Interviewer: What surface does this minibinder cover?

Designer: A patch of strands and neighbouring loops on a bacterial CopC domain-containing protein, where hydrophobic side chains and exposed backbone lie among charged residues. Every structure and binding effect we discuss is computed, not measured.

Interviewer: The target sequence is: MQFMRMTGQALSIGLILSVLSVQALGHSALKGSFPAKGSELNVRPDTISLEFNGPVRLVKFELTVGGNKISTDFLAAAEPLGSYEISVGESSIGQFEADFSIIGADGHLVRDTLSFSVK

The starting binder is: DEEEKEIIIKILKILQRIAQKLEYILQQSNKGNEDFDLDDDELEIVAQLYFKVFDAIKAIKKELQ

This is the structural model for those sequences.
Amino acid sequence: MQFMRMTGQALSIGLILSVLSVQALGHSALKGSFPAKGSELNVRPDTISLEFNGPVRLVKFELTVGGNKISTDFLAAAEPLGSYEISVGESSIGQFEADFSIIGADGHLVRDTLSFSVK
Amino acid sequence: DEEEKEIIIKILKILQRIAQKLEYILQQSNKGNEDFDLDDDELEIVAQLYFKVFDAIKAIKKELQ
């Protein structure tokens, strides 16, 4: 009887872990941004804003224009935050691409990209 | 216990120095310094270590209050 209860509990725990794993994979970190993904602006933004589905630790943020790296004031945040605001350094107009990485509550790295253009 | 508290403070100072070094590595990597170019696996390890050390520092400071 104890053996059958232990077997049942192990199966239930395994099923719960499988469901949690699927939900973790469904956690796209980025909820919104400014500039919006794929947008076209007439004026170069002074800042880039990232809003996440929940508190995350932003650990990488690289910005390029036409393939050339642009300086930002980004410093890796020790505290998890739901949103980030990053100042954009001197740059030309053109196709902007921000490549960034977060560490979620589970400790895993997730990469994402924000693209926009400035005319 | 003052002796135990003194040992804990020493540990805290060591962890703070480690956190500063890990933060520096992350900052240099983000600036594009080729000497600190981290691939995704390396970035994950360094960042995880940094946050674990930071969280430990935070927990120790709370215990000392």
């Amino acid at each position: 009887m104890q053996f059958m209860r232990m077997t049942g509990q192990a199966l239930s725990i395994g099923l719960i872990l499988s469901v949690l794993s699927v939900q973790a994979l469904g956690h796209s970190a980025l909820k919104g941004s400014f500039p919006a993904k794929g947008s076209e602006l007439n004026v170069r933004p002074d800042t880039i804003s990232l809003e996440f589905n929940g508190p995350v630790r932003l650990v990488k943020f690289e910005l390029t224009v036409g393939g050339n790296k642009i300086s930002t004031d980004f410093l890796a945040a020790a505290e998890p935050l739901g949103s980030y605001e990053i100042s954009v350094g001197e740059s030309s107009i053109g196709q902007f691409e921000a490549d960034f990485s977060i560490i979620g509550a589970d400790g895993h790295l997730v990469r994402d990209t924000l693209s926009f253009s400035v005319k | 216990d003052e002796e135990e508290k003194e040992i804990i403070i020493k540990i805290l100072k060591i962890l703070q120095r480690i956190a500063q070094k890990l933060e520096y590595i992350l900052q240099q990597s983000n600036k594009g310094n080729e000497d600190f170019d981290l691939d995704d696996d390396e970035l994950e390890i360094v960042a995880q270590l940094y946050f674990k050390v930071f969280d430990a520092i935070k927990a120790i400071k709370k215990e000392l209050q």

What does S29Y do in the binder's first helix?

Designer: Predicted affinity increases, so this variant becomes the parent, the design that further replacements build on. Serine has no lasting contact, whereas tyrosine reaches the target's Lys60, probably adding useful packing.

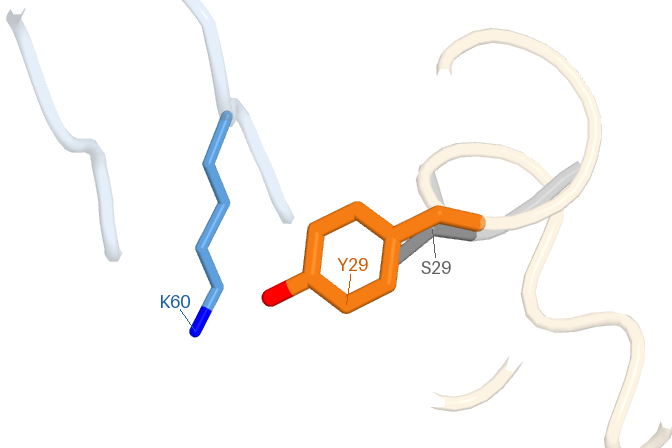
S29Y beside target Lys60, with the old side chain gray, the new one orange and target residues blue. Here and below, any dashes link polar atoms that lie close in one sampled model; the discussion ignores those that don't recur across predictions.

Interviewer: And D40P, in the second helix?

Designer: It scores below the parent. Aspartate rests on target Leu109 and forms a salt bridge with Arg111, while proline only grazes them. The lost packing or proline's constrained backbone may be responsible.

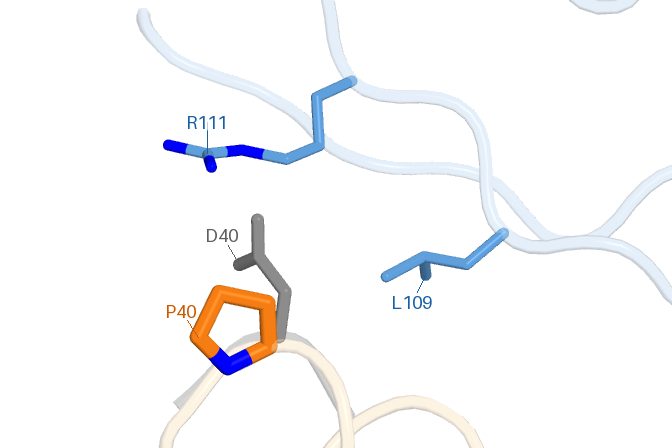
D40P with target Leu109 and Arg111.

Interviewer: What about Q27K, F51I and F54Y together?

Designer: The modelled interaction gets much weaker. Lys27 still meets target Leu75, Ile51 keeps Arg57 and Ile103 but loses Val59 and Ala78, and Tyr54 adds a hydrogen bond to Glu79. Binder Glu44 also loses its bond to the target's backbone. No single replacement can be blamed.

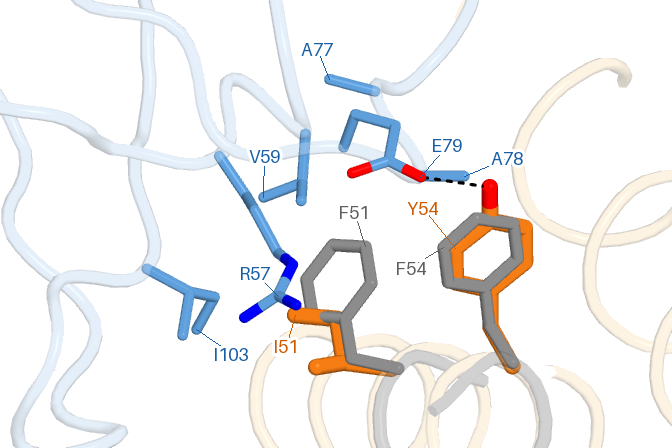
F51I and F54Y among target Arg57, Val59, Ala78, Glu79 and Ile103.

Interviewer: How do A19F, Q48N and D55E fare?

Designer: This variant is predicted to bind more tightly, and all three carry forward. Phe19 reaches target Ala78, where alanine had no steady partner. Asn48 keeps glutamine's bond to the Gly107 backbone, adding a hydrogen bond to Arg57 and packing against Ile103. Glu55 trades a salt bridge with Arg57 for a spot near the like-charged Glu79. The gains presumably outweigh that cost, though their shares are unknown.

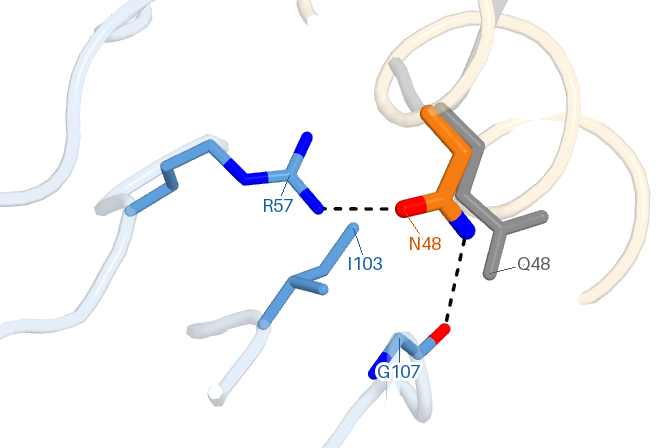
Q48N with target Arg57, Ile103 and Gly107, the old binder overlaid on the new pose.

Interviewer: And Y29D, Y50L and K52S?

Designer: Predicted affinity decreases. Asp29 exchanges packing on target Lys60 for a salt bridge, Leu50 loses tyrosine's hold on the Ala77 and Ala78 loop, and position 52 stays out of contact. Losing either aromatic ring could matter.

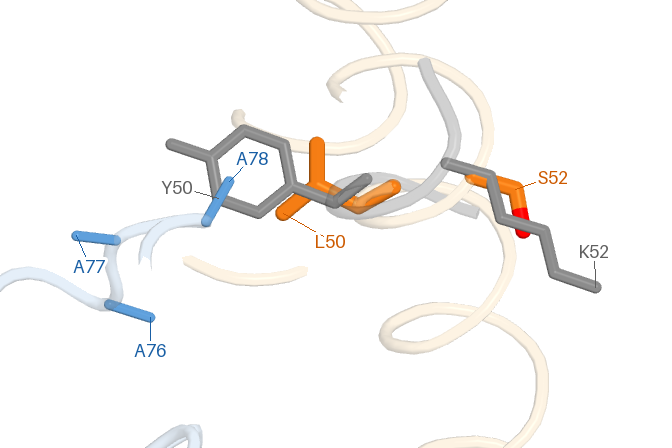
Y50L and K52S, with target Ala76, Ala77 and Ala78.

Interviewer: What does F54Y do alone?

Designer: It scores about level with the parent, which stays. Either ring lies against target Ala78 and Glu79. The hydroxyl's new hydrogen bond to Glu79 seems to add little, perhaps because water competes for it.

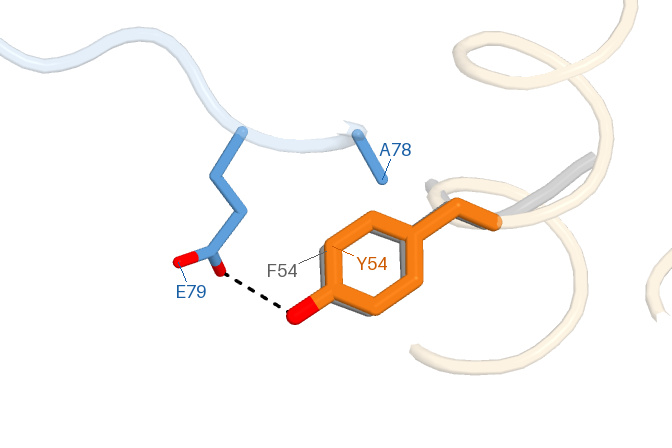
F54Y with target Ala78 and Glu79.

Interviewer: And L43R, in the second helix?

Designer: It scores far below the parent. Leucine nestles against target Val59 and Leu109, but with arginine the binder cannot be placed reliably. A long, charged side chain probably suits that hydrophobic spot poorly.

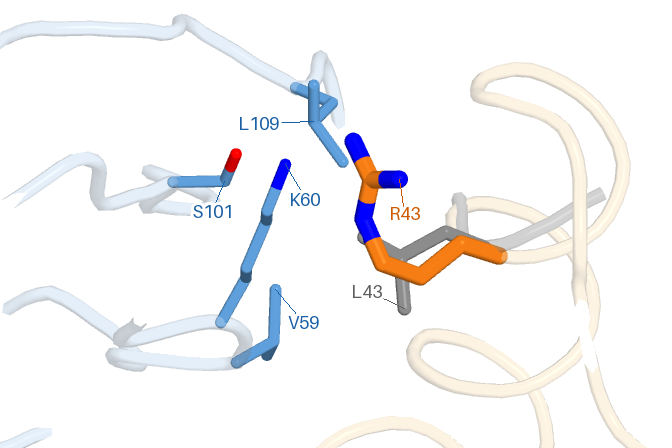
L43R overlaid on the parent's pose, with target Val59, Lys60, Ser101 and Leu109.

Interviewer: What happens with Y29D, F36Y and Y50F?

Designer: The variant is predicted to bind more weakly. Asp29 again swaps packing for a salt bridge to target Lys60. Binder loop position 36 has no stable contact either way, and Phe50 keeps target Ala77 and Ala78, while binder Asn48 lets go of Arg57 and Ile103. Suspicion falls on Y29D, shared by two weaker variants, but neither isolates it.

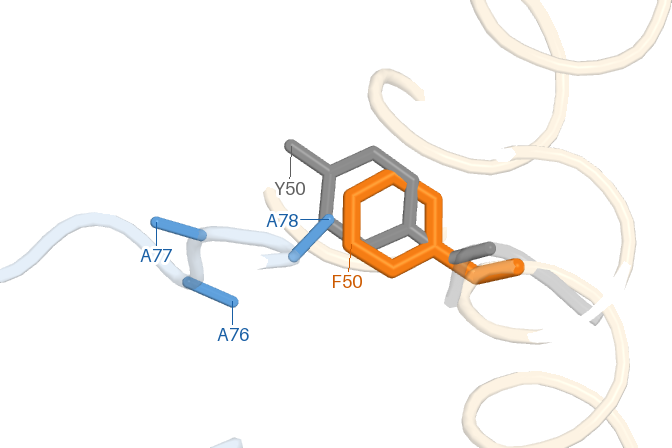
Y50F with target Ala76, Ala77 and Ala78.

Interviewer: And N30I, D40F and F51R?

Designer: Predicted affinity decreases sharply, and no trustworthy pose emerges. In the parent, Asn30 hydrogen-bonds to the target's backbone at Val59 and Phe61, Asp40 pairs with Arg111, and Phe51 leans on Arg57 and Pro80. The replacements remove both polar groups and could put arginine near arginine; any of these might hurt.

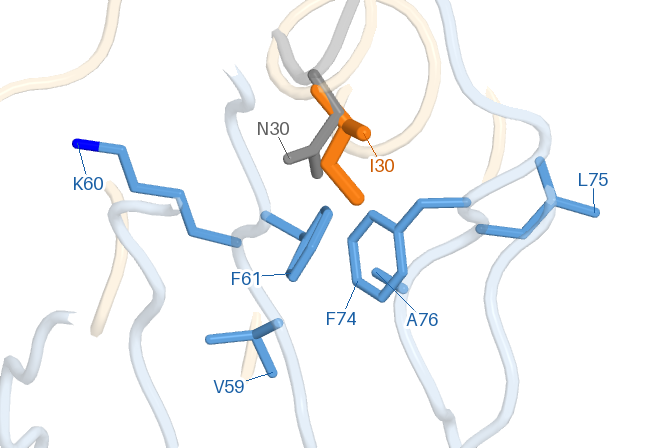
N30I overlaid on the parent's pose, with target Val59, Phe61 and Phe74.

Interviewer: How about D40E?

Designer: Predicted affinity is essentially unchanged, and aspartate stays. Glutamate keeps target Leu109 but loses Arg111, suggesting that this salt bridge is dispensable and that proline's trouble lies elsewhere.

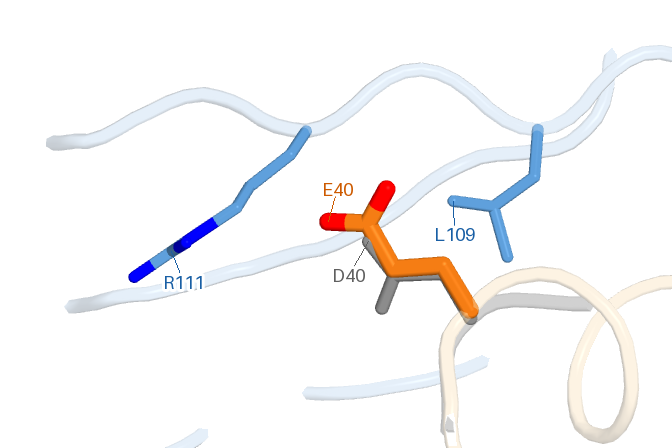
D40E with target Leu109 and Arg111.

Interviewer: And L26W, in the first helix?

Designer: The modelled interaction gets far weaker. Tryptophan keeps leucine's contact with target Ala76 and adds packing and a backbone hydrogen bond at Val59. But binder Phe19 and Gln27 lose their loop contacts, and Asn30 loses its bond to target Phe61. The bulky ring probably displaces the helix, outweighing gains elsewhere.

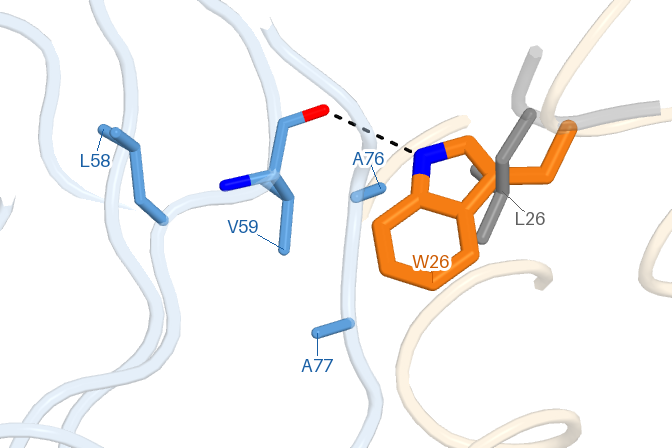
L26W with target Leu58, Val59, Ala76 and Ala77.

Interviewer: What does L43F do?

Designer: It is predicted to bind much more weakly. Phenylalanine retains target Val59 and Leu109 and adds Lys60, yet binder Asn30 and Asn48 lose their hydrogen bonds to Phe61 and Arg57, respectively. The site appears to limit size as well as charge.

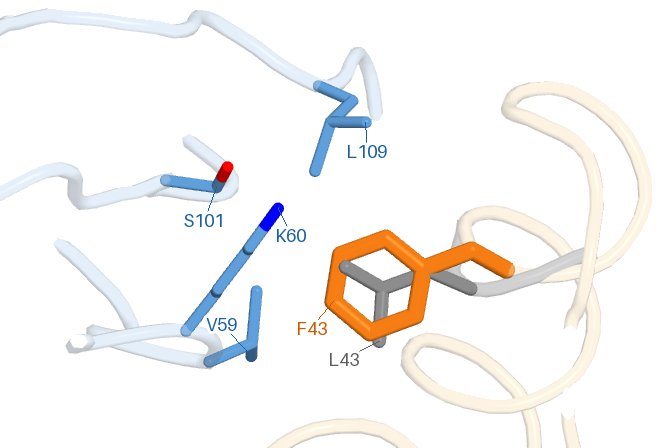
L43F with target Val59, Lys60, Ser101 and Leu109.

Interviewer: And N30Q?

Designer: That scores below the parent. Glutamine keeps target Phe74 and the Phe61 backbone bond but misses Val59. Binder Leu26 also leaves Ala76, and hydrogen bonds to Arg57 disappear. Asparagine's shorter reach seems to fit this strand better.

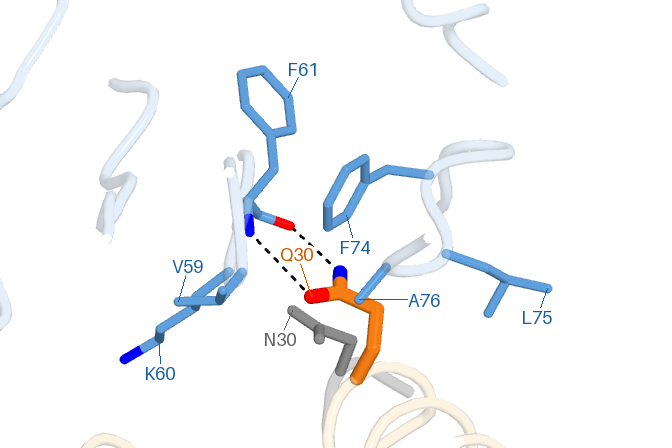
N30Q with target Val59, Phe61, Phe74 and Ala76.

Interviewer: What about F51I alone?

Designer: The modelled interaction gets stronger, making this the parent. Isoleucine stays against target Arg57 and exchanges Pro80 for Ile103. Binder Ala47 also meets Ile103, and Tyr29 gains a hydrogen bond to Lys60, although hydrogen bonds to Arg57 are lost. Snugger packing on the strands may explain the gain. The earlier combination containing F51I may have suffered from its other replacements or its different parent.

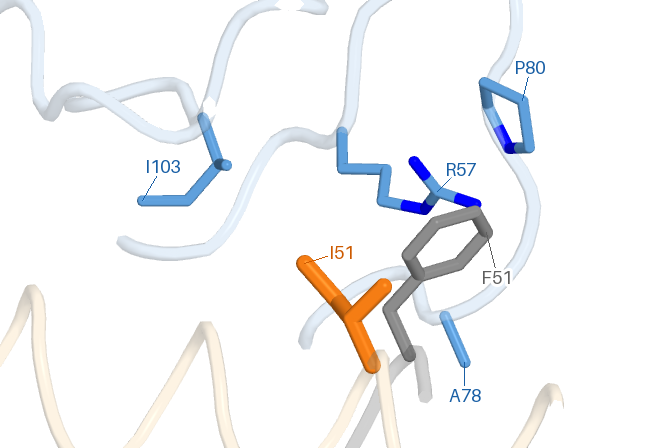
F51I with target Arg57, Ala78, Pro80 and Ile103.

Interviewer: How do F19Y, D40E and K58Y fare?

Designer: Predicted affinity decreases. Tyr19 only brushes target Ala78, where phenylalanine packed, and Tyr58 forfeits lysine's salt bridge to Glu79. Glu40 keeps Leu109 and the Arg111 bridge, and was neutral alone, so the other two are likelier causes.

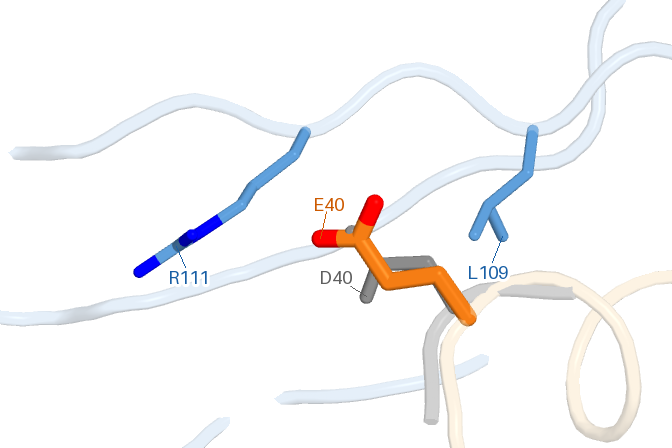
D40E beside target Leu109 and Arg111.

Interviewer: And E6K, I8L and Y50F?

Designer: The variant scores about the same, and the parent is kept. Binder positions 6 and 8 remain out of steady contact. Phe50 lacks tyrosine's hydrogen bond to the target's Ala76 backbone but still covers that loop, so the ring seems more important than the hydroxyl.

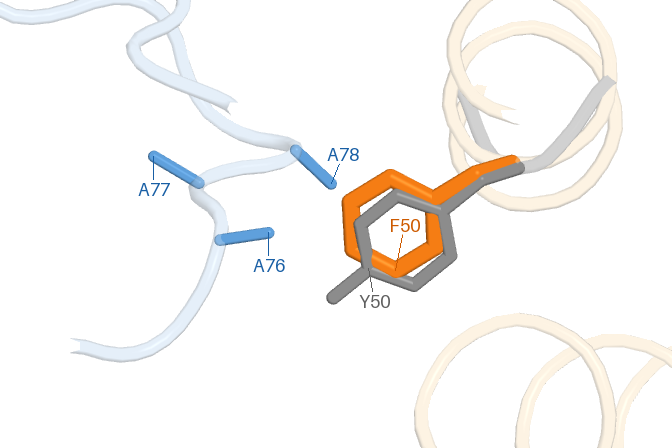
Y50F beside target Ala76, Ala77 and Ala78.

Interviewer: What does E44I do in the second helix?

Designer: It is predicted to bind more weakly. Glutamate touches target His108 and Leu109 and hydrogen-bonds to the latter's backbone. Isoleucine keeps only the Leu109 packing, and binder Tyr29 loses its bond to Lys60. A polar tip appears useful here.

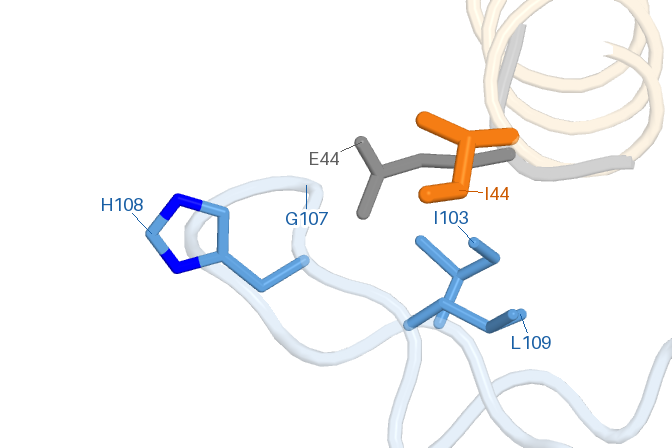
E44I with target Ile103, Gly107, His108 and Leu109.

Interviewer: Which design comes out best overall?

Designer: The one carrying S29Y, A19F, Q48N, D55E and F51I. It is predicted to bind far more tightly than the start, with a confidently modelled interface.

Its sequence is: DEEEKEIIIKILKILQRIFQKLEYILQQYNKGNEDFDLDDDELEIVANLYIKVFEAIKAIKKELQ

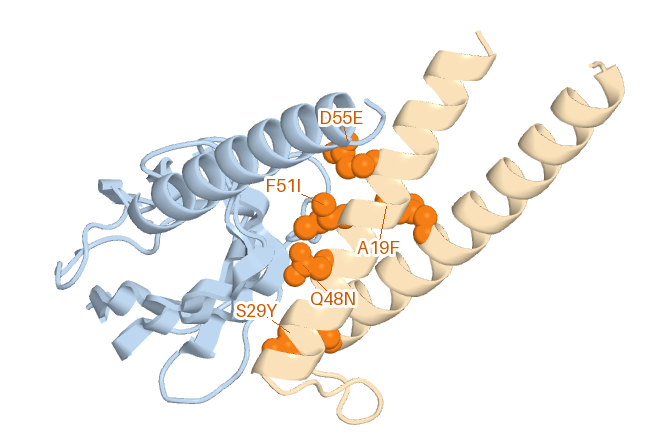
The final complex, with the target pale blue, the binder pale orange and side chains that differ from the start as orange spheres.

Interviewer: So what does this target want from a binder?

Designer: The predictions favor polar side chains that reach its exposed backbone: Asn30 for target Val59 and Phe61, Glu44 for Leu109, and an amide at 48 for Gly107. Around them, they favor medium-sized hydrophobic residues, namely binder Leu26, Leu43 and Ile51.

Aromatic rings suit the flanks, with Tyr29 against target Lys60 and, less certainly, rings at binder positions 19, 50 and 54 over the alanine-rich loop. Position 40 accepts either acidic residue, and Lys58 is probably worth keeping opposite target Glu79.

The predictions argue against extra bulk at 26 or 43, arginine at 43, proline at 40, a longer amide at 30 and isoleucine at 44. Added contacts seem a poor trade when they cost hydrogen bonds to the target's backbone.